Target, a phage head-tail adaptor from Paracoccaceae (possibly one domain of it): MIKADFYKPTITKGDYQEDILSWAHQFSSGVKTKTVTFKDILAAQQSVSDVSLLVYCRKNPNTMAIESNWQVELAGDRYEVNGIDANPSNRAEIILYCERVTP

Starting binder, a nanobody: QVQLQESGGGLVQPGGSLRLSCAASGSIVIMYDMGWYRQAPGKQREQVATINRDNKIDYADSVKGRFTISRDNAKNTVYLQMNSLKPEDTAVYYCNALKQRTSGTVTESWGQGTQVTVSS

Predicted starting complex, target first:
């Protein structure tokens, strides 16, 4: 288990009416992770190229509120939630398909 | 990039049923807003059904109650079950995968299409 912090995107107006994207912390949770490695991509040949992390969360009111385009921070890195499997084979969990935030 | 391949089209009588499949490779369907669109000769392409990354489904009014979109994440495939088919459903059906990231980047892929013909 690793501590993860979850952030919701928020758009507000700046002093010049420009859109300002900010990230509102929603909750923290213990999670398990699985990294998609270059070796896994080569072995699968048709595997995903835009998934960098799978995040396994327990189902509770907080984690069930997660939506696509939220961000999660863990182990010093930031990831965007790209997809959510709310009905994995382990029904006590949800799986977040995340991509590392890069420039 | 995700690549999409449709199948399941064909000729069917009015009132019949078909199930279209959209098999994905190179990426995972759960990470995209997935959809079925259709284009009849001389008409603009129109939305038929979508299932987004938050599992919300939307249907065109002309197909509500007759068509069902679904996603099988284990098979990396999106389906369109078409029941009570009418001649006006005749079109080329296309699968679409769309992702708009928070950064503003848009990734979109289309399949090659599959012909559905509803005729006596």
């Amino acid at each position: 288990m690793i501590k993860a912090d979850f952030y919701k995107p928020t758009i507000t107006k700046g002093d010049y009416q420009e859109d300002i994207l900010s990230w509102a912390h929603q909750f923290s949770s213990g999670v398990k992770t699985k990294t998609v490695t270059f070796k896994d991509i080569l072995a699968a040949q048709q595997s995903v190229s835009d998934v960098s992390l799978l995040v396994y969360c327990r189902k509770n009111p907080n984690t069930m509120a997660i939506e696509s385009n939220w961000q999660v921070e863990l182990a010093g890195d930031r990831y965007e939630v790209n997809g959510i499997d709310a009905n994995p084979s382990n029904r006590a969990e949800i799986i977040l398909y995340c991509e590392r935030v890069t420039p | 990039q995700v690549q999409l391949q449709e199948s399941g089209g064909g000729l069917v009588q009015p009132g019949g049923s078909l199930r279209l499949s959209c098999a994905a490779s190179g990426s995972i369907v759960i990470m995209y807003d997935m959809g079925w669109y259709r284009q009849a000769p001389g008409k603009q392409r129109e939305q038929v059904a979508t299932i987004n990354r938050d599992n919300k489904i939307d249907y065109a009014d002309s197909v509500k109650g007759r068509f069902t979109i679904s996603r099988d994440n284990a098979k990396n495939t999106v389906y369109l079950q078409m029941n009570s088919l009418k001649p006006e459903d005749t079109a080329v059906y296309y699968c679409n995968a769309l992702k708009q990231r928070t950064s503003g980047t848009v990734t979109e892929s289309w399949g090659q299409g599959t012909q559905v013909t509803v005729s006596s």

The site spans target strand residues L21, W23, N69, Q71, E80 to D85, Y97 and E99, along with loop residues Q46 to V51, E67 and S68. Numbering runs sequentially along each chain and follows no antibody scheme.

Nothing here is measured in a laboratory; all structures and binding effects are computed. Each round makes one or more swaps in the template, the best binder so far, and compares the result with it.

## Round 1

What does K99N do to binding?

Prediction: It weakens binding sharply.

In the template, K99 of the binder's CDR3 loop forms a salt bridge with target D50. Asparagine is shorter and uncharged, so it probably cannot replace that pairing. The variant has no reliable modelled pose, and the template stays.

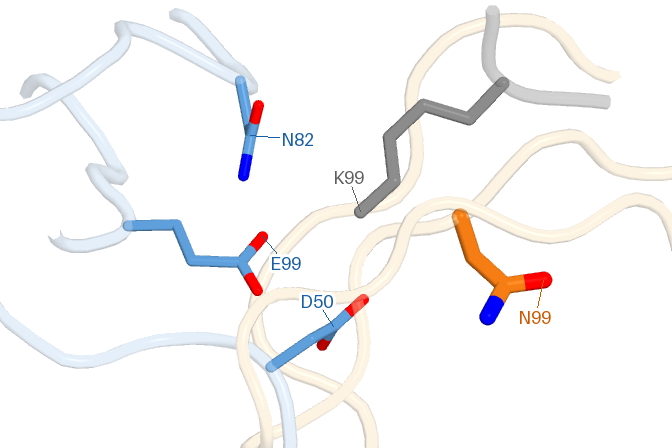
K99N, overlaid on the template's pose near target D50, N82 and E99, with the old side chain gray, the new one orange and target residues blue. Dashes in these pictures mark polar contacts in a single prediction; a bond that most other predictions lack is treated as absent in the text.

## Round 2

Would dropping I30P from the panel mean missing a better binder?

Prediction: No, binding declines, so it can go.

The binder's I30, in CDR1, rests against target I84, D85 and Y97. Proline offers less nonpolar reach and constrains the backbone. Either could matter, but the variant's placement is too uncertain to tell.

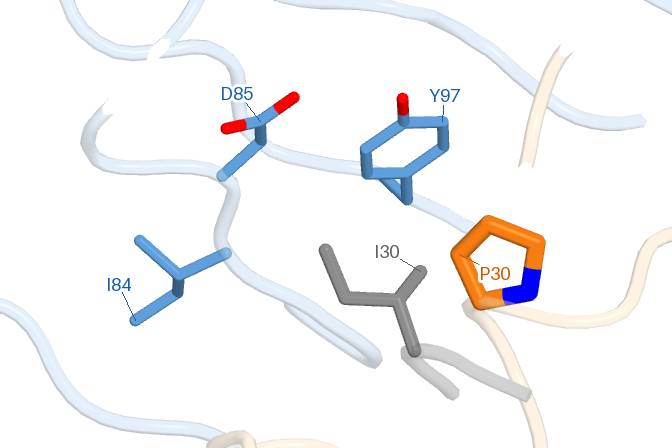
I30P beside target I84, D85 and Y97.

## Round 3

Should R53Y be avoided?

Prediction: Yes, binding drops.

In CDR2, the binder's R53 lies against target S68 and hydrogen-bonds to N69. A rigid tyrosine ring may be unable to reproduce arginine's flexible reach, although no dependable pose emerges to show this. R53 stays.

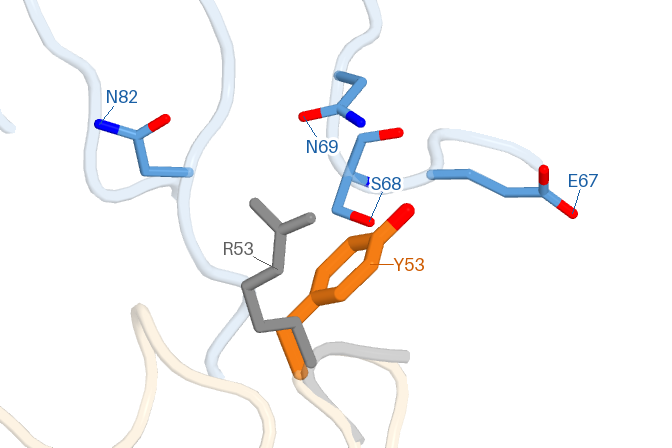
R53Y, overlaid on the template's pose near target E67, S68, N69 and N82.

## Round 4

Is the I28Q, R53G, R101L variant affinity-enhancing, affinity-reducing or neutral?

Prediction: Affinity-reducing.

In the template, CDR1's I28 touches target V48 and Y97, R53 bonds to target N69, and CDR3's R101 pairs with target E99. The swaps make the first polar and strip the charge from the others. The resulting pose is uncertain, and no single swap can be blamed. None is kept.

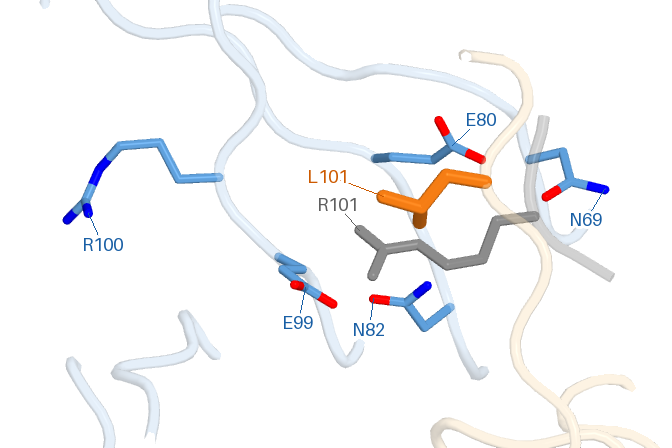
R101L amid target N69, E80, N82, E99 and R100.

## Round 5

Would you expect N55D to help this binder engage the target?

Prediction: No, engagement seems unaffected.

The binder's N55, in CDR2, only grazes target I84, and aspartate makes no lasting contact. This position seems too peripheral for the new charge to matter, and the template is unchanged.

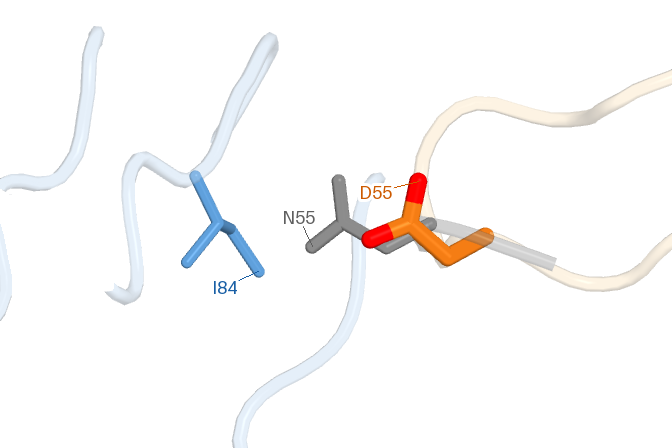
N55D near target I84.

## Round 6

What do I28S, Y32P and R53K together do to binding?

Prediction: They weaken it greatly.

Serine shrinks the side chain that meets target V48 and Y97. Proline removes the hydroxyl of CDR1's Y32, which hydrogen-bonds to target D50. Lysine keeps the charge at binder position 53 but offers fewer hydrogen-bonding options. The variant cannot be placed reliably, and the swaps are discarded with their effects unseparated.

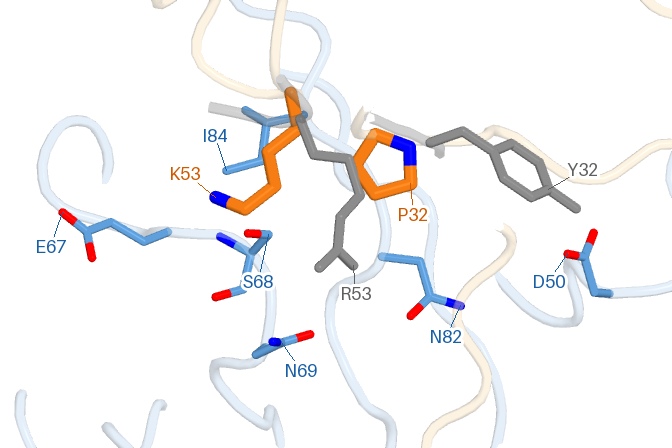
R53K and Y32P, overlaid on the template's pose near target D50, S68, N69 and N82.

## Round 7

Would leaving out R101N mean missing a better binder?

Prediction: No, it binds about the same.

The salt bridge from binder R101 to target E99 gives way to faint contacts with N69, E80, N82 and E99. Binder T102 settles against target N69 and leaves L21, while binder I30 loses target I84. The bridge appears dispensable here, but with no gain, R101 stays.

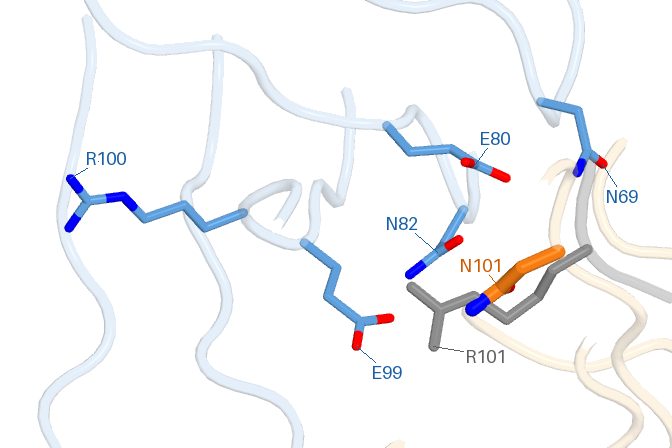
R101N amid target N69, E80, N82, E99 and R100.

## Round 8

Should R101G be avoided?

Prediction: Not necessarily; it is neutral.

Glycine removes the side chain altogether and just brushes target N69 and E80. Binder T102 again trades target L21 for N69. The template stands, and the lesson of round 7 repeats: a modelled salt bridge need not contribute much.

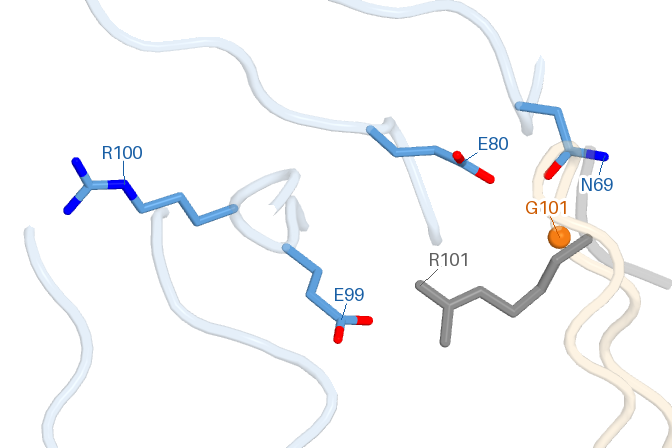
G101 of the R101G variant near target N69, E80, E99 and R100.

## Round 9

Does Y32N enhance affinity, reduce it or leave it alone?

Prediction: It reduces affinity.

The binder's Y32 hydrogen-bonds to target D50. Asparagine can also donate a hydrogen bond, but it may be too short, or the loop may miss the ring's bulk. Without a trustworthy pose, both remain guesses. Y32 stays.

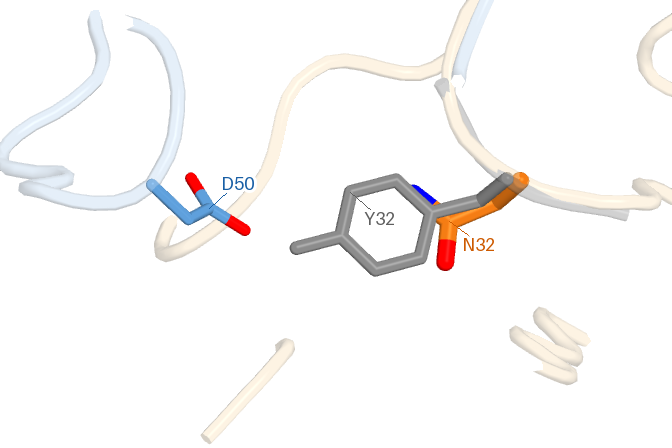
Y32N near target D50.

## Round 10

Would you expect S27D, M31L and D54W together to help engagement?

Prediction: No, they should hinder it.

In CDR1, S27 skims target Q46, S47, V48 and D50, while M31 nestles against D50, V51, N82 and Y97. CDR2's D54 touches target E67 and hydrogen-bonds to S68. Added negative charge near target D50, a branched replacement for methionine or a bulky tryptophan could each interfere. The pose is unresolved, and all are set aside.

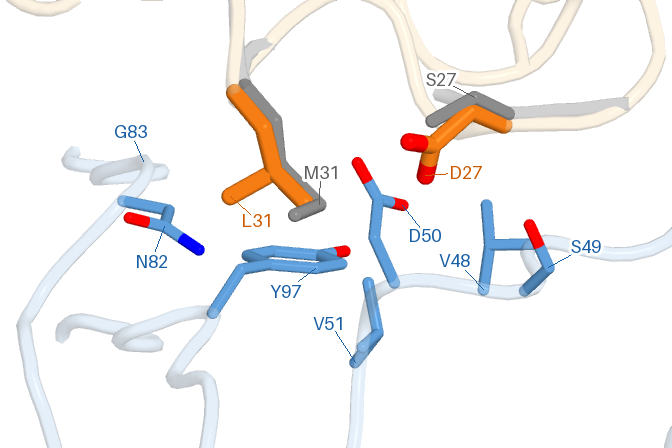
M31L and S27D, overlaid on the template's pose near target V48, D50, V51, N82 and Y97.

## Round 11

What does T102S do to binding?

Prediction: It strengthens binding greatly.

In CDR3, T102 touches target L21 and W23 and hydrogen-bonds to E80 and the backbone of N69. Serine keeps the W23 contact and the side-chain and backbone bonds to E80, but gives up L21 and N69. Shedding a methyl group may let the loop sit more comfortably, though the contacts alone do not explain the gain. This variant becomes the template.

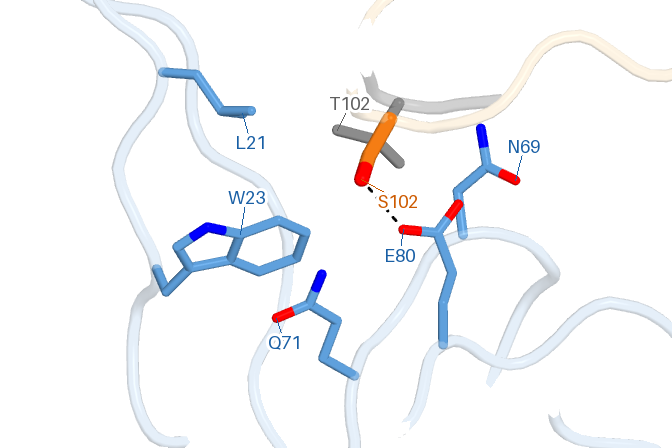
T102S among target L21, W23, N69, Q71 and E80.

## Round 12

Would dropping K99R mean missing a better binder?

Prediction: No, binding declines steeply.

In the new template, binder K99 forms salt bridges with target D50 and E99. Arginine keeps the positive charge yet loses these bridges, only brushing target N82 and E99. Charge apparently needs the right placement too. The swap is not adopted.

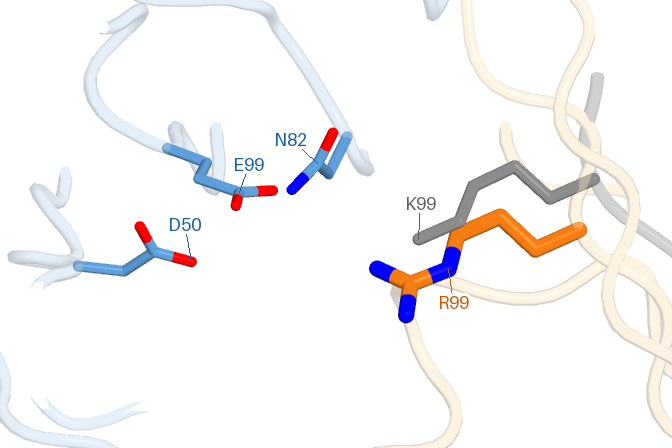
K99R near target D50, N82 and E99.

## Round 13

Should S102N be avoided?

Prediction: Yes, binding drops.

Asparagine retains serine's contact with target W23 and its bonds to E80. It also presses against target N69 and E80 and restores the bond to the N69 backbone. Extra contacts are no guarantee: like threonine, it may be too bulky for this spot. S102 stays.

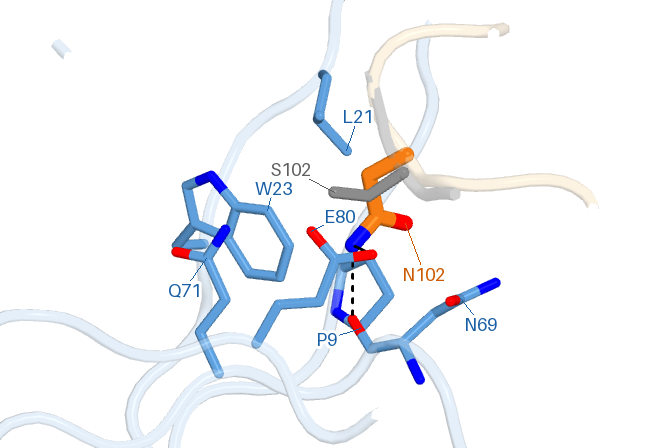
S102N among target L21, W23, N69, Q71 and E80.

## Round 14

Is I30A affinity-enhancing, affinity-reducing or neutral?

Prediction: Strongly affinity-reducing.

Alanine still meets target Y97 but no longer reaches I84 or D85, and the pose shifts. Binder R53 gains contact with target N82, while binder S27 loses a hydrogen bond to target D50 and binder M31 leaves target V51. Nonpolar bulk at position 30 seems to hold the binder in place, so I30 stays.

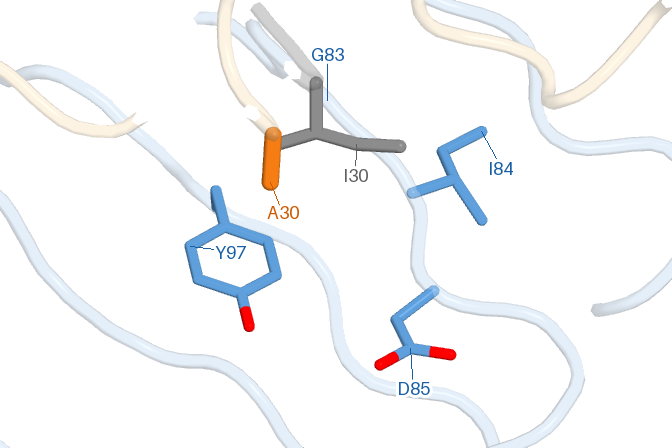
I30A beside target G83, I84, D85 and Y97.

## Round 15

Would you expect I28K, D54E and K99R together to help engagement?

Prediction: Yes, they should help.

Binder I28 now lies against target V51 and Y97, whereas K28 only grazes Y97. The longer E54 preserves D54's contact with target E67 and its bonds to the S68 side chain and backbone. Binder R99 bridges to target D50 and leans on N82, without lysine's bridge to E99. Binder R53 also gains a bond to the target's N82 backbone.

K99R alone fares badly in round 12, so its effect appears to depend on context. No swap can take individual credit, and all three enter the template.

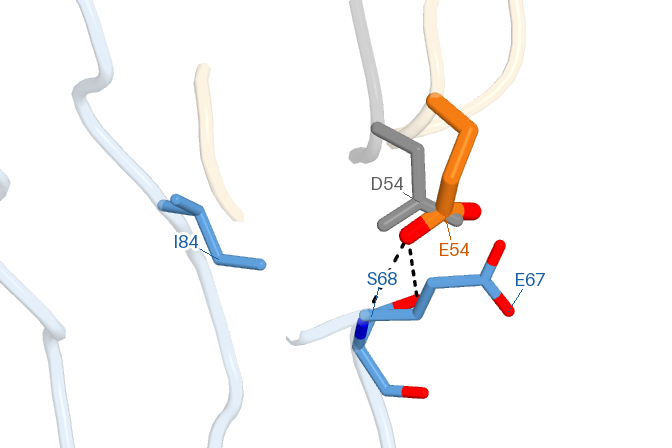
D54E near target E67, S68 and I84.

## Round 16

What does I30L do to binding?

Prediction: It strengthens binding.

Leucine keeps isoleucine's contacts with target I84, D85 and Y97 and adds G83, while binder K28 settles against target Y97. The side chains are equal in size, so leucine's later branch point probably suits this patch better. L30 joins the template.

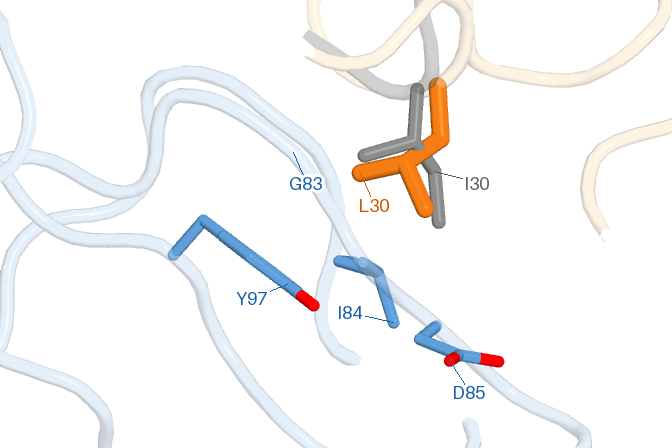
I30L beside target G83, I84, D85 and Y97.

## Round 17

Would skipping the L30V, M31H, Q100N combination mean missing a better binder?

Prediction: No, binding falls sharply.

Valine shortens the side chain covering target G83 to D85 and Y97. Histidine puts a polar ring where M31 meets target V51, N82 and Y97. CDR3's Q100 bonds to target N69 through its backbone, which asparagine could in principle preserve. Poorer CDR1 packing is plausible, but no firm pose or single swap confirms it. The template stays.

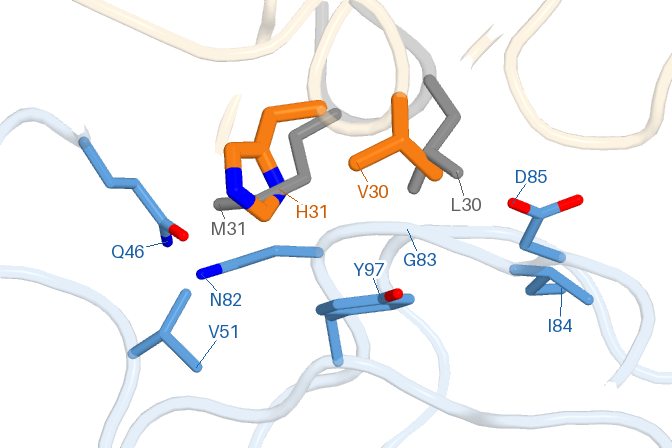
M31H and L30V near target V51, N82, G83, I84, D85 and Y97.

## Round 18

Should S27F, R53K and R101K together be avoided?

Prediction: Yes, binding drops greatly.

Phenylalanine adds bulk where binder S27 skims target Q46 to V48. Binder R53 bonds to target N69 and the N82 backbone, and binder R101 now bridges to target D50 and E99. Lysines keep the charges but lack arginine's broad hydrogen-bonding tip. The binder's placement becomes uncertain, the cause is not isolated, and nothing carries forward.

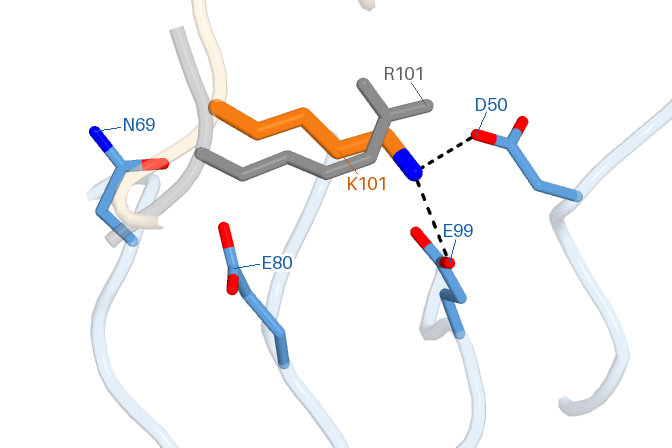
R101K near target D50, N69, E80 and E99.

## Round 19

Is the K28V, L30R, E54T variant affinity-enhancing, affinity-reducing or neutral?

Prediction: Strongly affinity-reducing.

Valine shortens the side chain touching target Y97, arginine brings charge into L30's packing site, and threonine may not reach target S68 as E54 does. With no credible pose, these remain possibilities for a shared loss. The template is unchanged.

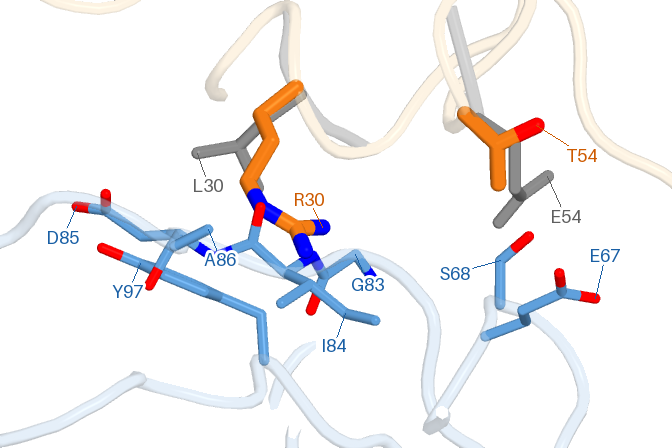
L30R and E54T, overlaid on the template's pose near target E67, S68, I84, D85 and Y97.

## The resulting design

The best design overall comes from round 16 and carries I28K, I30L, D54E, K99R and T102S. It is predicted to bind far better than the start, with a confidently modelled interface.

Final sequence: QVQLQESGGGLVQPGGSLRLSCAASGSKVLMYDMGWYRQAPGKQREQVATINRENKIDYADSVKGRFTISRDNAKNTVYLQMNSLKPEDTAVYYCNALRQRSSGTVTESWGQGTQVTVSS

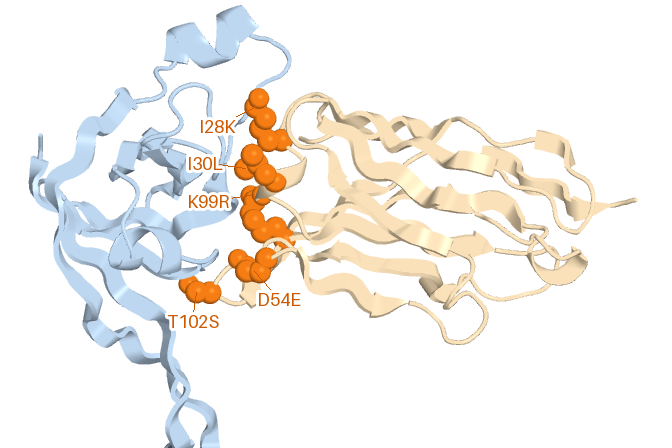
The whole final complex, with the target pale blue, the binder pale orange and side chains that differ from the start as orange spheres.

## What this target wants

In CDR1, the predictions favor a sizeable nonpolar side chain at binder position 30, with leucine the best of those tried against target G83 to D85 and Y97. Alanine and proline do poorly. M31 and K28 also meet target Y97, though neither is tested alone. Y32 is preferred to asparagine, even though it is not among the final contacts.

In CDR2, they favor keeping R53, which bonds to target N69 and N82, over tyrosine. Both aspartate and glutamate at binder position 54 bond to target S68.

In CDR3, they favor a small serine at position 102, facing target W23, Q71 and E80, over threonine or asparagine. Binder position 99 appears to need a positive charge that reaches target D50: lysine, or arginine when accompanied by K28 and E54. Binder Q100 supplies a backbone bond to target N69, while position 101 tolerates asparagine or glycine, at least in the starting design.

Above all, the predictions argue against losing the packing at binder position 30, adding bulk at 102 or breaking the pairing between 99 and target D50.